A nanobody against methionine sulfoxide reductase MsrB

A tyrosine just inside the N-terminus of the target, peptide methionine sulfoxide reductase MsrB, lay among several side chains of the starting nanobody. From there the site ran across neighboring loops toward the C-terminal end. All structures and binding effects described here were predicted by computation, and none was measured.

Target: MKYTKEDLKKKLTHEQYYVTQTCGTEAPFQNEYWDNKESGIYVDILTGKPLFASIDKFDSGTGWPSFIKPIEKEIIEEKNDLSFGIKRIEVKSKSSGSHLGHLFKDGPKPTGLRYCINSAALQFIHKKDFTNKGYAKYLKLFKEASNE

Starting nanobody: QVQLVESGGGLVQAGGSLRLSCAASGRTFSLKAYGWFRQAPGKEREIVGAIIGILGITYYADSVRGRVTISRDYAQNTVYLQMNSLKPEDTAVYYCAAEEFFELYSDNPEKYMKYWGQGTQVTVSS

The predicted pose of the binder on its target:
Amino acid sequence: MKYTKEDLKKKLTHEQYYVTQTCGTEAPFQNEYWDNKESGIYVDILTGKPLFASIDKFDSGTGWPSFIKPIEKEIIEEKNDLSFGIKRIEVKSKSSGSHLGHLFKDGPKPTGLRYCINSAALQFIHKKDFTNKGYAKYLKLFKEASNE
Amino acid sequence: QVQLVESGGGLVQAGGSLRLSCAASGRTFSLKAYGWFRQAPGKEREIVGAIIGILGITYYADSVRGRVTISRDYAQNTVYLQMNSLKPEDTAVYYCAAEEFFELYSDNPEKYMKYWGQGTQVTVSS
Repeated sequence: MKYTKEDLKKKLTHEQYYVTQTCGTEAPFQNEYWDNKESGIYVDILTGKPLFASIDKFDSGTGWPSFIKPIEKEIIEEKNDLSFGIKRIEVKSKSSGSHLGHLFKDGPKPTGLRYCINSAALQFIHKKDFTNKGYAKYLKLFKEASNE
Repeated sequence: QVQLVESGGGLVQAGGSLRLSCAASGRTFSLKAYGWFRQAPGKEREIVGAIIGILGITYYADSVRGRVTISRDYAQNTVYLQMNSLKPEDTAVYYCAAEEFFELYSDNPEKYMKYWGQGTQVTVSS
């Protein structure tokens, strides 16, 4: 089942709608999460499904939040985007069908990948809020050699 | 380890209103989607509507759009289905269902619901 346009326009900001529903791109360096360094996860703004984690985020210098990989590959759809003069890989959320951004192969090790994502498609959940917001099972992403 | 219990069903005259409740207990904080479904005698179970995600975006089936409202009370862990302008065709057993995350691309949203209540009967008399 799909959301209606009316339902989405009531809940989403103009920028959130523009990015997720019409494949828009935010301005570089003028979006919520390009410089966010806090520990947590980035979830789908529509469904709340976790998409990216801060441990996979890096400063790409491009002005958009950038990640070396998603939390799980199965939550992302990758499609060829044959924009005029440039071949790119579009990244979409499987849970919502939302446009997220693009995938590039110029990223850092270990993956060599750069998921360049629009902040307006995401909601950041601080690690401190995981339990209270129903994301407690994702705390394990931030444990390294934890006992108990 | 989630339990869903529907209440508020009963007999109502056509044109009337009824509010159903779905009380959730157990590990409910991870649930990001709640749906209401109904099954009329001799018919397949169908979605009535859903409330989804962190923004609480609602969806309603065309057969009930404009006549129903889904809302959620986070403090009481309860989801409501407000039904107005009821018709005899709305007579059915109504079920609450829930899931951690709702998949929007499927034509069969019932398939993705992990937890189900026992149902509550709504009967609309002419």

Numbering is sequential along each chain. Mutated residues are the nanobody's, and their contact partners are the target's. Each variant was compared with the parent sequence, the best design up to that point.

The first variant had arginine in place of Ile52, a CDR2 residue resting against the target's Tyr3. It was predicted to bind far more weakly, and no reliable pose emerged. A long, charged side chain probably suited this hydrophobic contact poorly.

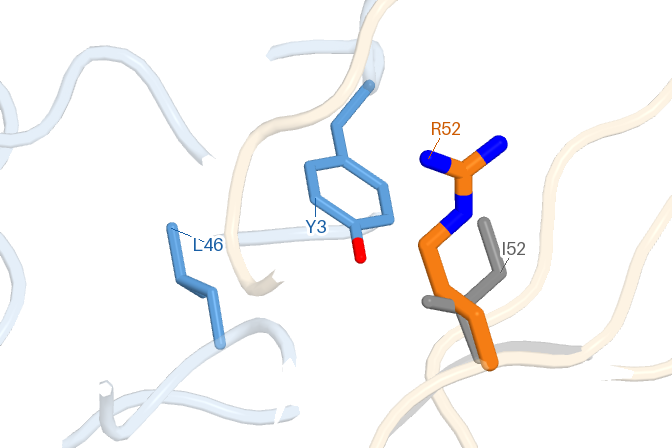
Arginine in place of Ile52, laid onto the parent's pose near Tyr3 and Leu46, with the old side chain gray, the new one orange and target residues blue. Here and below, any dashes link polar atoms that lie close in one sampled model; a bond that most other predictions lack is treated as absent in the text.

In CDR3, aspartate was tried in place of Glu103, which lay against the target's Ser95. Predicted affinity was lower, and the complex could not be modelled with confidence. Since the charge was preserved, the longer reach of glutamate may have mattered.

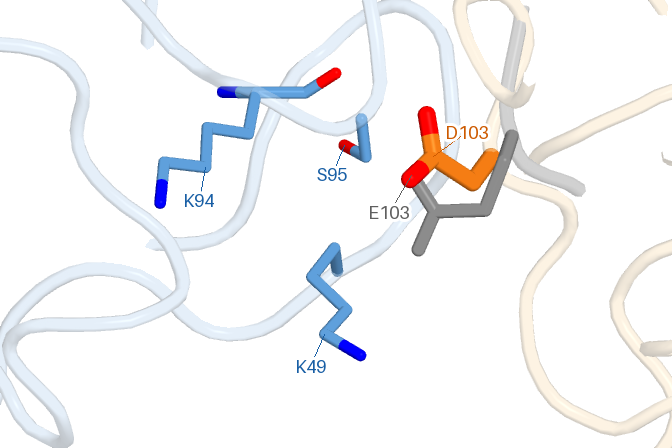
Aspartate in place of Glu103, with target Lys49, Lys94 and Ser95.

One variant combined phenylalanine in place of Tyr59 with isoleucine in place of Phe102. Tyr59, in CDR2, contacted the target's Met1 and Lys2, while Phe102, in CDR3, only grazed Met1, Thr47 and Ser95. The pair was predicted to bind more tightly and became the parent sequence. Phe59 lay against Met1 and Tyr3, and Ile102 brushed Thr47 and Ser95. This comparison alone could not say which mutation helped.

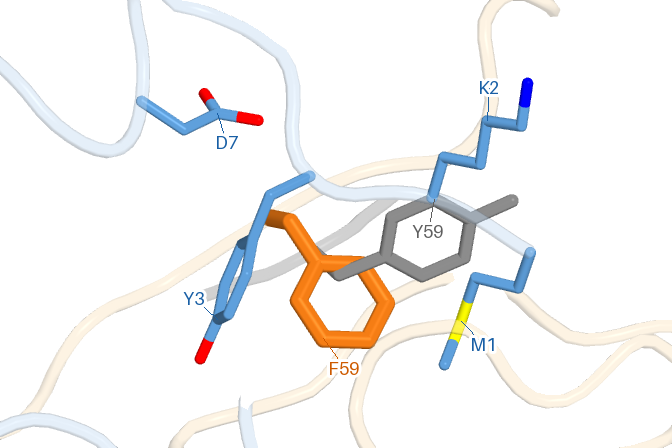
Phenylalanine in place of Tyr59, with target Met1, Lys2, Tyr3 and Asp7.

Glycine went in place of Leu104, a CDR3 residue nestled among the target's Tyr3, Leu46, Thr47 and Ser96 and hydrogen bonded, backbone to backbone, with Ser95. Predicted affinity fell. The hydrogen bond survived but the packing vanished, suggesting that the leucine side chain was useful for filling this partly hydrophobic patch.

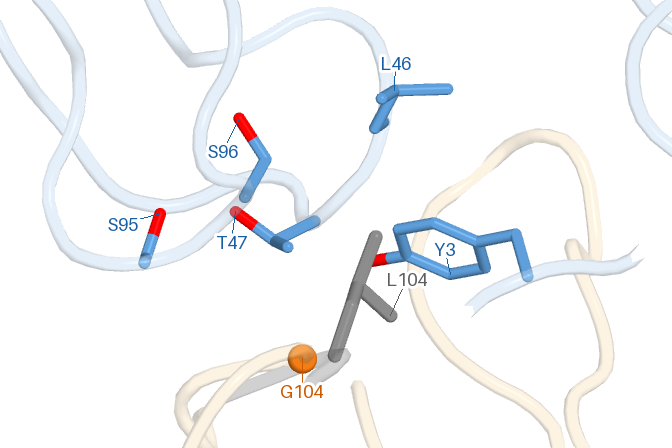
Glycine in place of Leu104, with target Tyr3, Leu46, Thr47, Ser95 and Ser96.

Threonine was put in place of Phe101, whose ring extended from CDR3 over the target's Gly48, Lys49, Pro50 and Tyr135. The predicted loss of affinity was large, and the pose became uncertain. A small polar residue presumably could not cover the proline and tyrosine surfaces as an aromatic ring did.

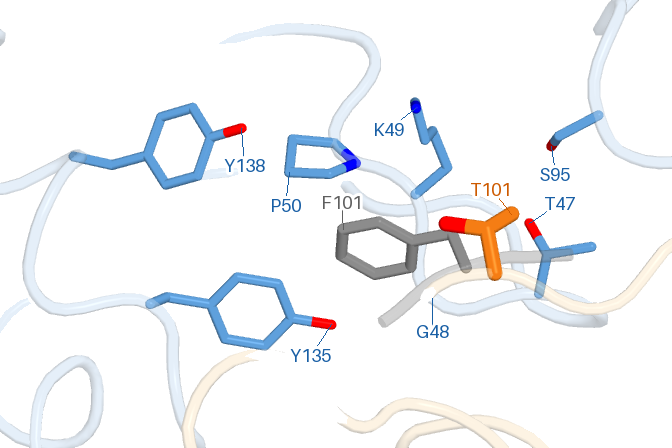
Threonine in place of Phe101, with target residues including Gly48, Lys49, Pro50 and Tyr135.

Another variant carried tyrosine in place of Thr58, a CDR2 residue in faint contact with the target's Asp7. It was predicted to bind much more weakly and had no dependable pose. So slight a contact did not explain the loss, though the bulky ring may have disturbed neighboring CDR2 residues.

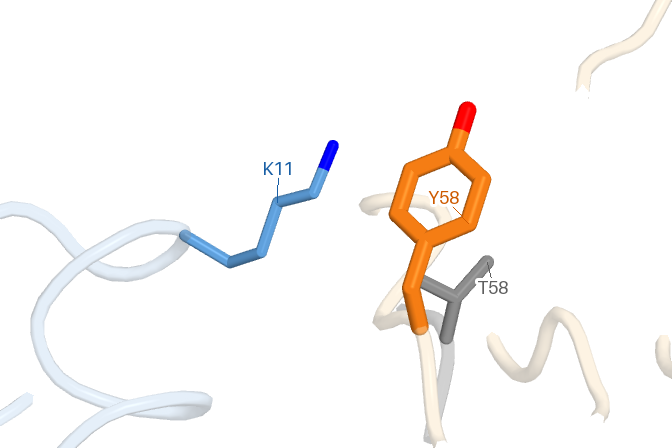
Tyrosine in place of Thr58, with target Lys11.

Histidine in place of Phe29 was paired with tyrosine in place of Leu55. Phe29, in CDR1, skimmed the target from Thr131 to Gly134, and Leu55, in CDR2, leaned on Ile45. Predicted affinity was essentially unchanged, so the parent sequence stayed. His29 kept the same light contacts, Tyr55 held Ile45 and added a hydrogen bond to Gln16, and the nanobody's Phe59 reached Lys2. The added contacts brought no net benefit.

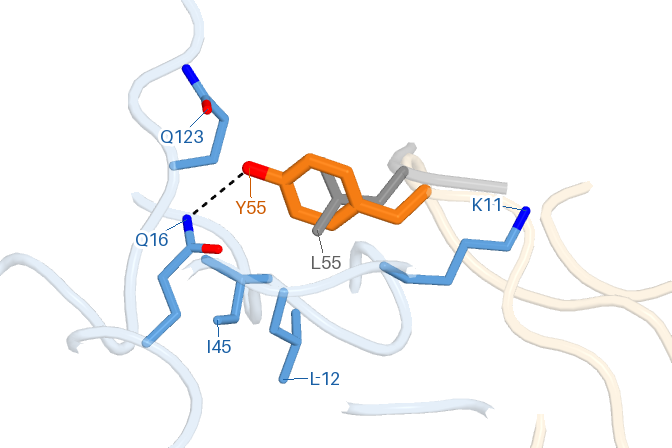
Tyrosine in place of Leu55, with target residues including Lys11, Gln16 and Ile45.

Leucine was then placed at two sites, in place of Ser30 in CDR1 and of Gly56 in CDR2. Ser30 lay just within reach of the target's Gly134, and the backbone of Gly56 was hydrogen bonded to Lys11. This variant was predicted to bind more weakly. Leu30 pressed more closely on Gly134 and Leu56 retained the bond, so the contacts offered no explanation. Losing glycine may have strained the loop, but neither mutation was tested alone.

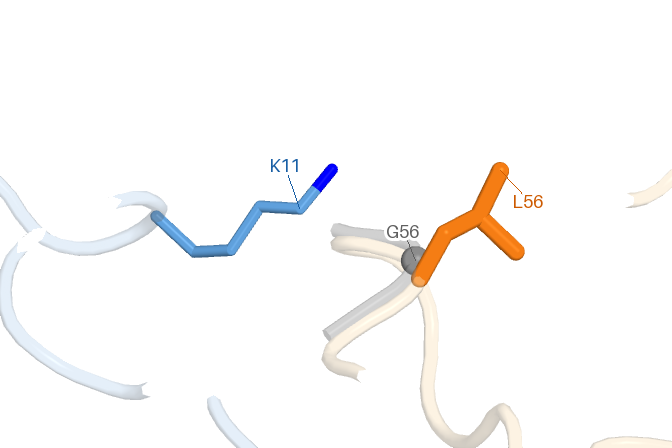
Leucine in place of Gly56, with target Lys11.

Tyrosine in place of Gly56 came together with glutamine in place of Phe101, altering both the residue bonded to the target's Lys11 and the ring over Pro50 and Tyr135. Predicted affinity was far lower, with no trustworthy pose. Losing the ring could have been enough, judging by the threonine variant, although the glycine's share remained unknown.

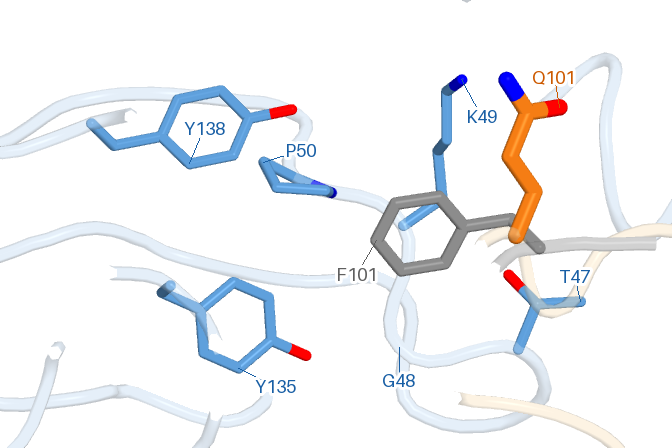
Glutamine in place of Phe101, laid onto the parent's pose, with target residues including Lys49, Pro50 and Tyr135.

Serine was tried in place of Glu100, the CDR3 residue that formed a salt bridge with the target's Lys137. Binding was predicted to be much weaker, and the nanobody could not be placed reliably. Short and neutral, serine could not offer the lysine a counter-charge, the likely cause of the loss.

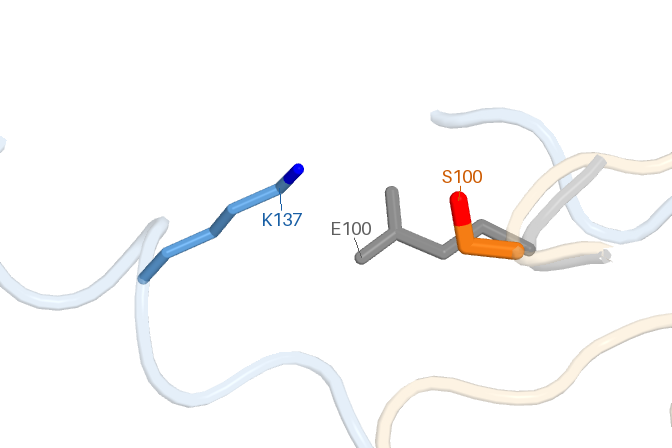
Serine in place of Glu100, laid onto the parent's pose, with target Lys137.

A further variant had phenylalanine in place of Lys32 and asparagine in place of Gly53. Lys32, in CDR1, donated a hydrogen bond to the backbone of the target's Lys133 and lay along Tyr135. Gly53, in CDR2, lightly met Leu46, Thr47 and Gly48. Predicted affinity dropped steeply, and the model gave no settled pose. A phenyl ring cannot make lysine's hydrogen bond, and asparagine may have crowded the target's loop, so either could have been responsible.

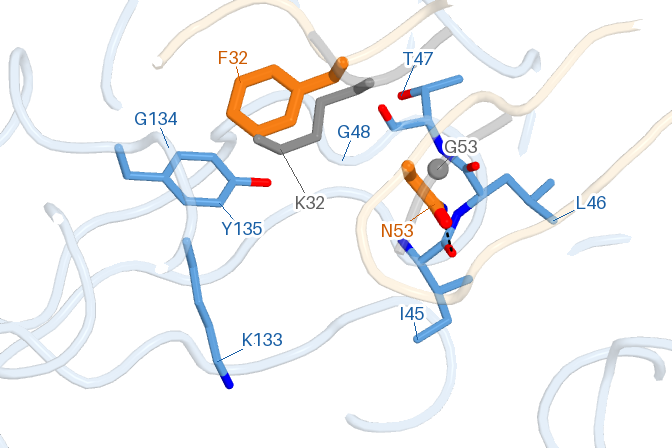
Phenylalanine in place of Lys32 and asparagine in place of Gly53, with target residues including Leu46, Thr47, Gly48, Lys133 and Tyr135.

Tyrosine was returned in place of Phe59, which had been lying against the target's Met1 and Tyr3. The variant was predicted to bind far more tightly and became the parent sequence. Tyr59 contacted Lys2 as well. Elsewhere, the nanobody's Ser30 settled against Gly134, Leu55 met Lys11, and the backbone of Leu104 formed a hydrogen bond to Tyr3, suggesting better seating overall. Ile102 was now the only difference from the start, so the net predicted gain could be credited to it, although its sparse contacts did not show why.

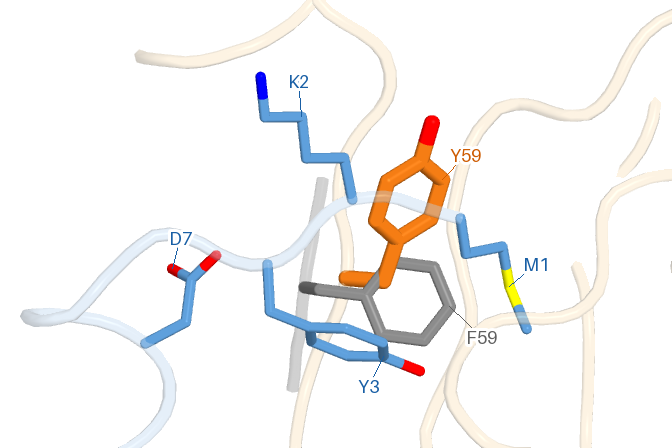
Tyrosine in place of Phe59, with target Met1, Lys2, Tyr3 and Asp7.

Glutamate was introduced in place of Tyr112, a CDR3 residue with no persistent target contact. Predicted affinity was higher, and this variant became the parent sequence. Glu112 had no steady partner either, leaving the gain unexplained by contacts. An effect on loop shape, or a distant attraction to the lysine-rich site, was possible.

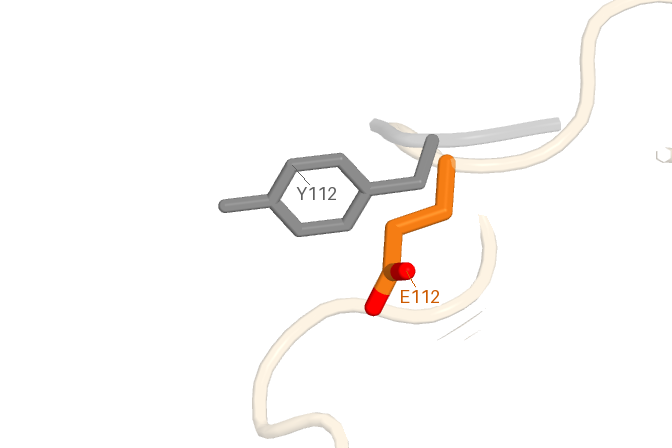
Glutamate in place of Tyr112, with no target residue near enough to be drawn.

Tryptophan was tried in place of Tyr59, which spanned the target's Met1, Lys2 and Tyr3. The variant was predicted to bind about as tightly as the parent sequence, which was retained. Trp59 lay against Met1 and Tyr3 and hydrogen bonded to the backbone of Lys2. The chain end apparently had room for a larger ring without rewarding it.

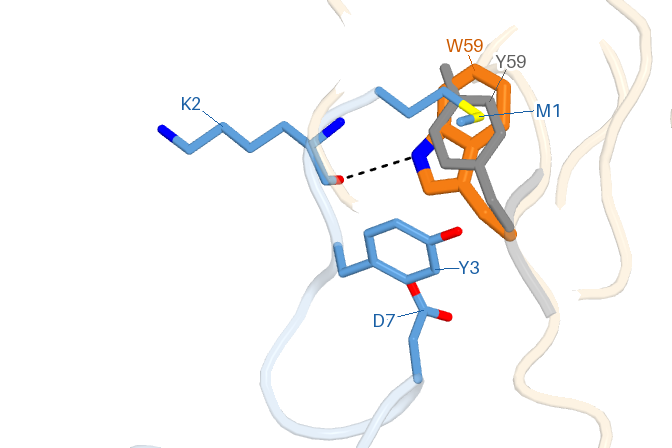
Tryptophan in place of Tyr59, with target Met1, Lys2, Tyr3 and Asp7.

In CDR2, phenylalanine went in place of Ile54, which touched the target's Gly48 and Gln123. Predicted affinity hardly moved, and the mutation was not kept. The ring reached Ile125 and Tyr135 instead, while the nanobody's Gly56 regained its hydrogen bond to Lys11 and Leu55 lost contact with that lysine. One set of contacts seemed to have been traded for another of similar worth.

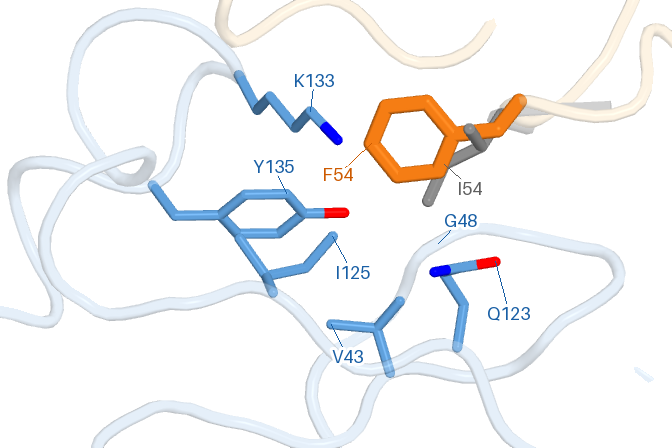
Phenylalanine in place of Ile54, with target residues including Gly48, Gln123, Ile125 and Tyr135.

Lysine was put in place of Gly53, close beside the target's Leu46, Thr47 and Gly48. This variant was predicted to bind far more weakly. Lys53 found no lasting partner. The nanobody's Leu55 lost Lys11 and its Leu104 lost Leu46 and the hydrogen bond to Tyr3, although Ile57 gained Leu8 and Leu104 gained Thr47. The shifts suggested too little room for a side chain here, consistent with the earlier variant containing Asn53.

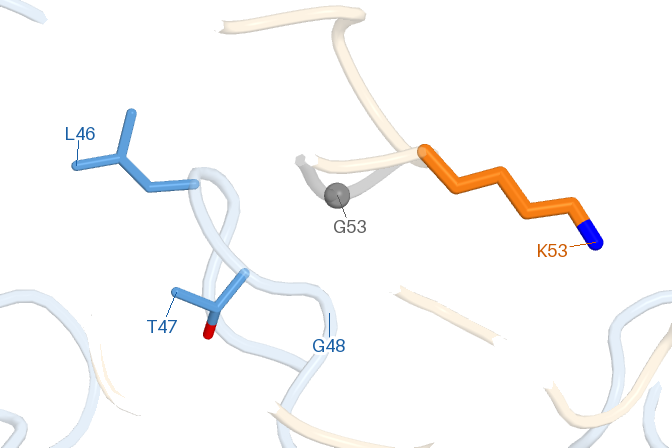
Lysine in place of Gly53, with target Leu46, Thr47 and Gly48.

Serine was tested in place of Tyr59, the ring lying along the target's Met1, Lys2 and Tyr3. Predicted affinity stayed level, and the parent sequence remained. Ser59 hydrogen bonded to the backbone of Lys2 and touched Tyr3. The nanobody's Ile52 and Ile102 picked up Met1 and its Asp62 formed a salt bridge with Lys2, while its Tyr105 lost Gln21 and Ser96. These rearrangements may have made up for the missing ring. Serine, tyrosine and tryptophan can all donate a side-chain hydrogen bond, which might explain why phenylalanine fared worse.

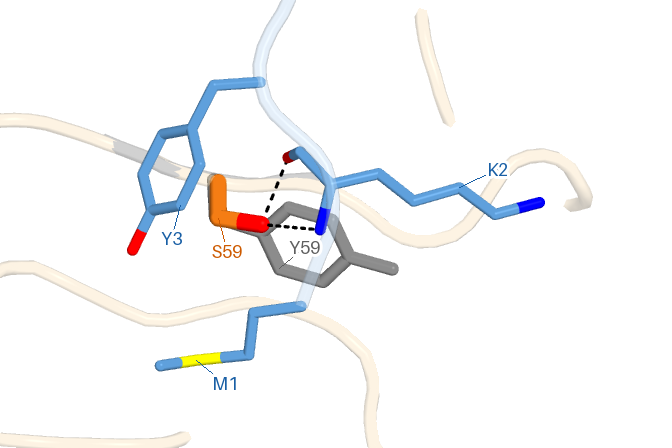
Serine in place of Tyr59, with target Met1, Lys2 and Tyr3.

Tyrosine was tried in place of Phe101, which covered the target's Gly48, Lys49, Pro50 and Tyr135. No real change in affinity was predicted, and phenylalanine was retained. Tyr101 gave up Tyr135 but kept the other contacts, suggesting that an aromatic ring over Gly48 to Pro50 was the main requirement.

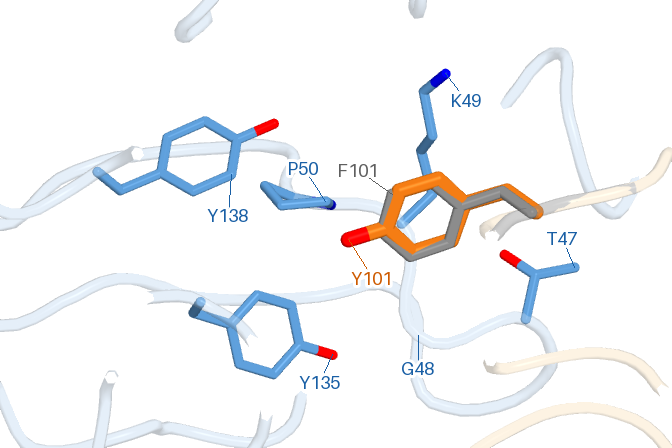
Tyrosine in place of Phe101, with target residues including Gly48, Lys49, Pro50 and Tyr135.

The best design overall carried isoleucine in place of Phe102 and glutamate in place of Tyr112. It was predicted to bind far more tightly than the starting nanobody, and its interface was modelled with confidence.

Final nanobody: QVQLVESGGGLVQAGGSLRLSCAASGRTFSLKAYGWFRQAPGKEREIVGAIIGILGITYYADSVRGRVTISRDYAQNTVYLQMNSLKPEDTAVYYCAAEEFIELYSDNPEKEMKYWGQGTQVTVSS

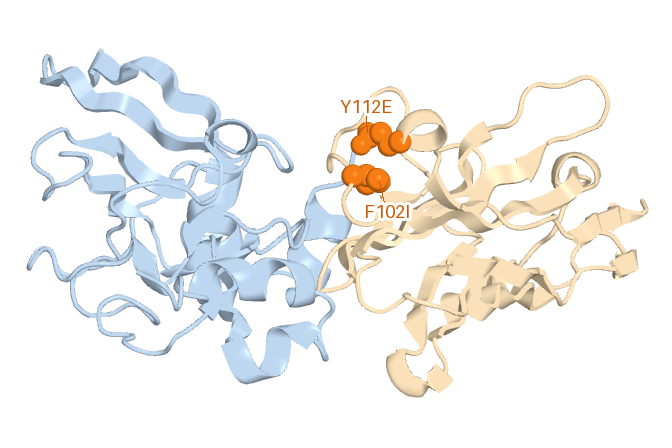
The final complex, with the target pale blue, the nanobody pale orange and the side chains that differ from the start as orange spheres.

For this target, the predictions favored an aromatic ring at nanobody position 101 over the target's Pro50, the negative charge of Glu100 facing Lys137, and the hydrophobic bulk of Leu104 against Tyr3 and Leu46. They also favored keeping Gly53 beside the target's loop, along with Ile52, Thr58 and Glu103, and preferred Ile102 and Glu112 despite little or no direct contact. Position 59 accepted tyrosine, tryptophan or serine, and position 54 either isoleucine or phenylalanine. In the final model, the nanobody's Lys32, Ile57, Arg65, Tyr105 and Ser106 also engaged the target, though their individual worth was not established.

The predictions argued against removing the ring at 101, the charge at 100 or the side chain at 104, against shortening Glu103, and against arginine at 52, added bulk at 53, tyrosine at 58 or phenylalanine at 59. Replacing Lys32 or Gly56 looked risky, but was tried only alongside other mutations.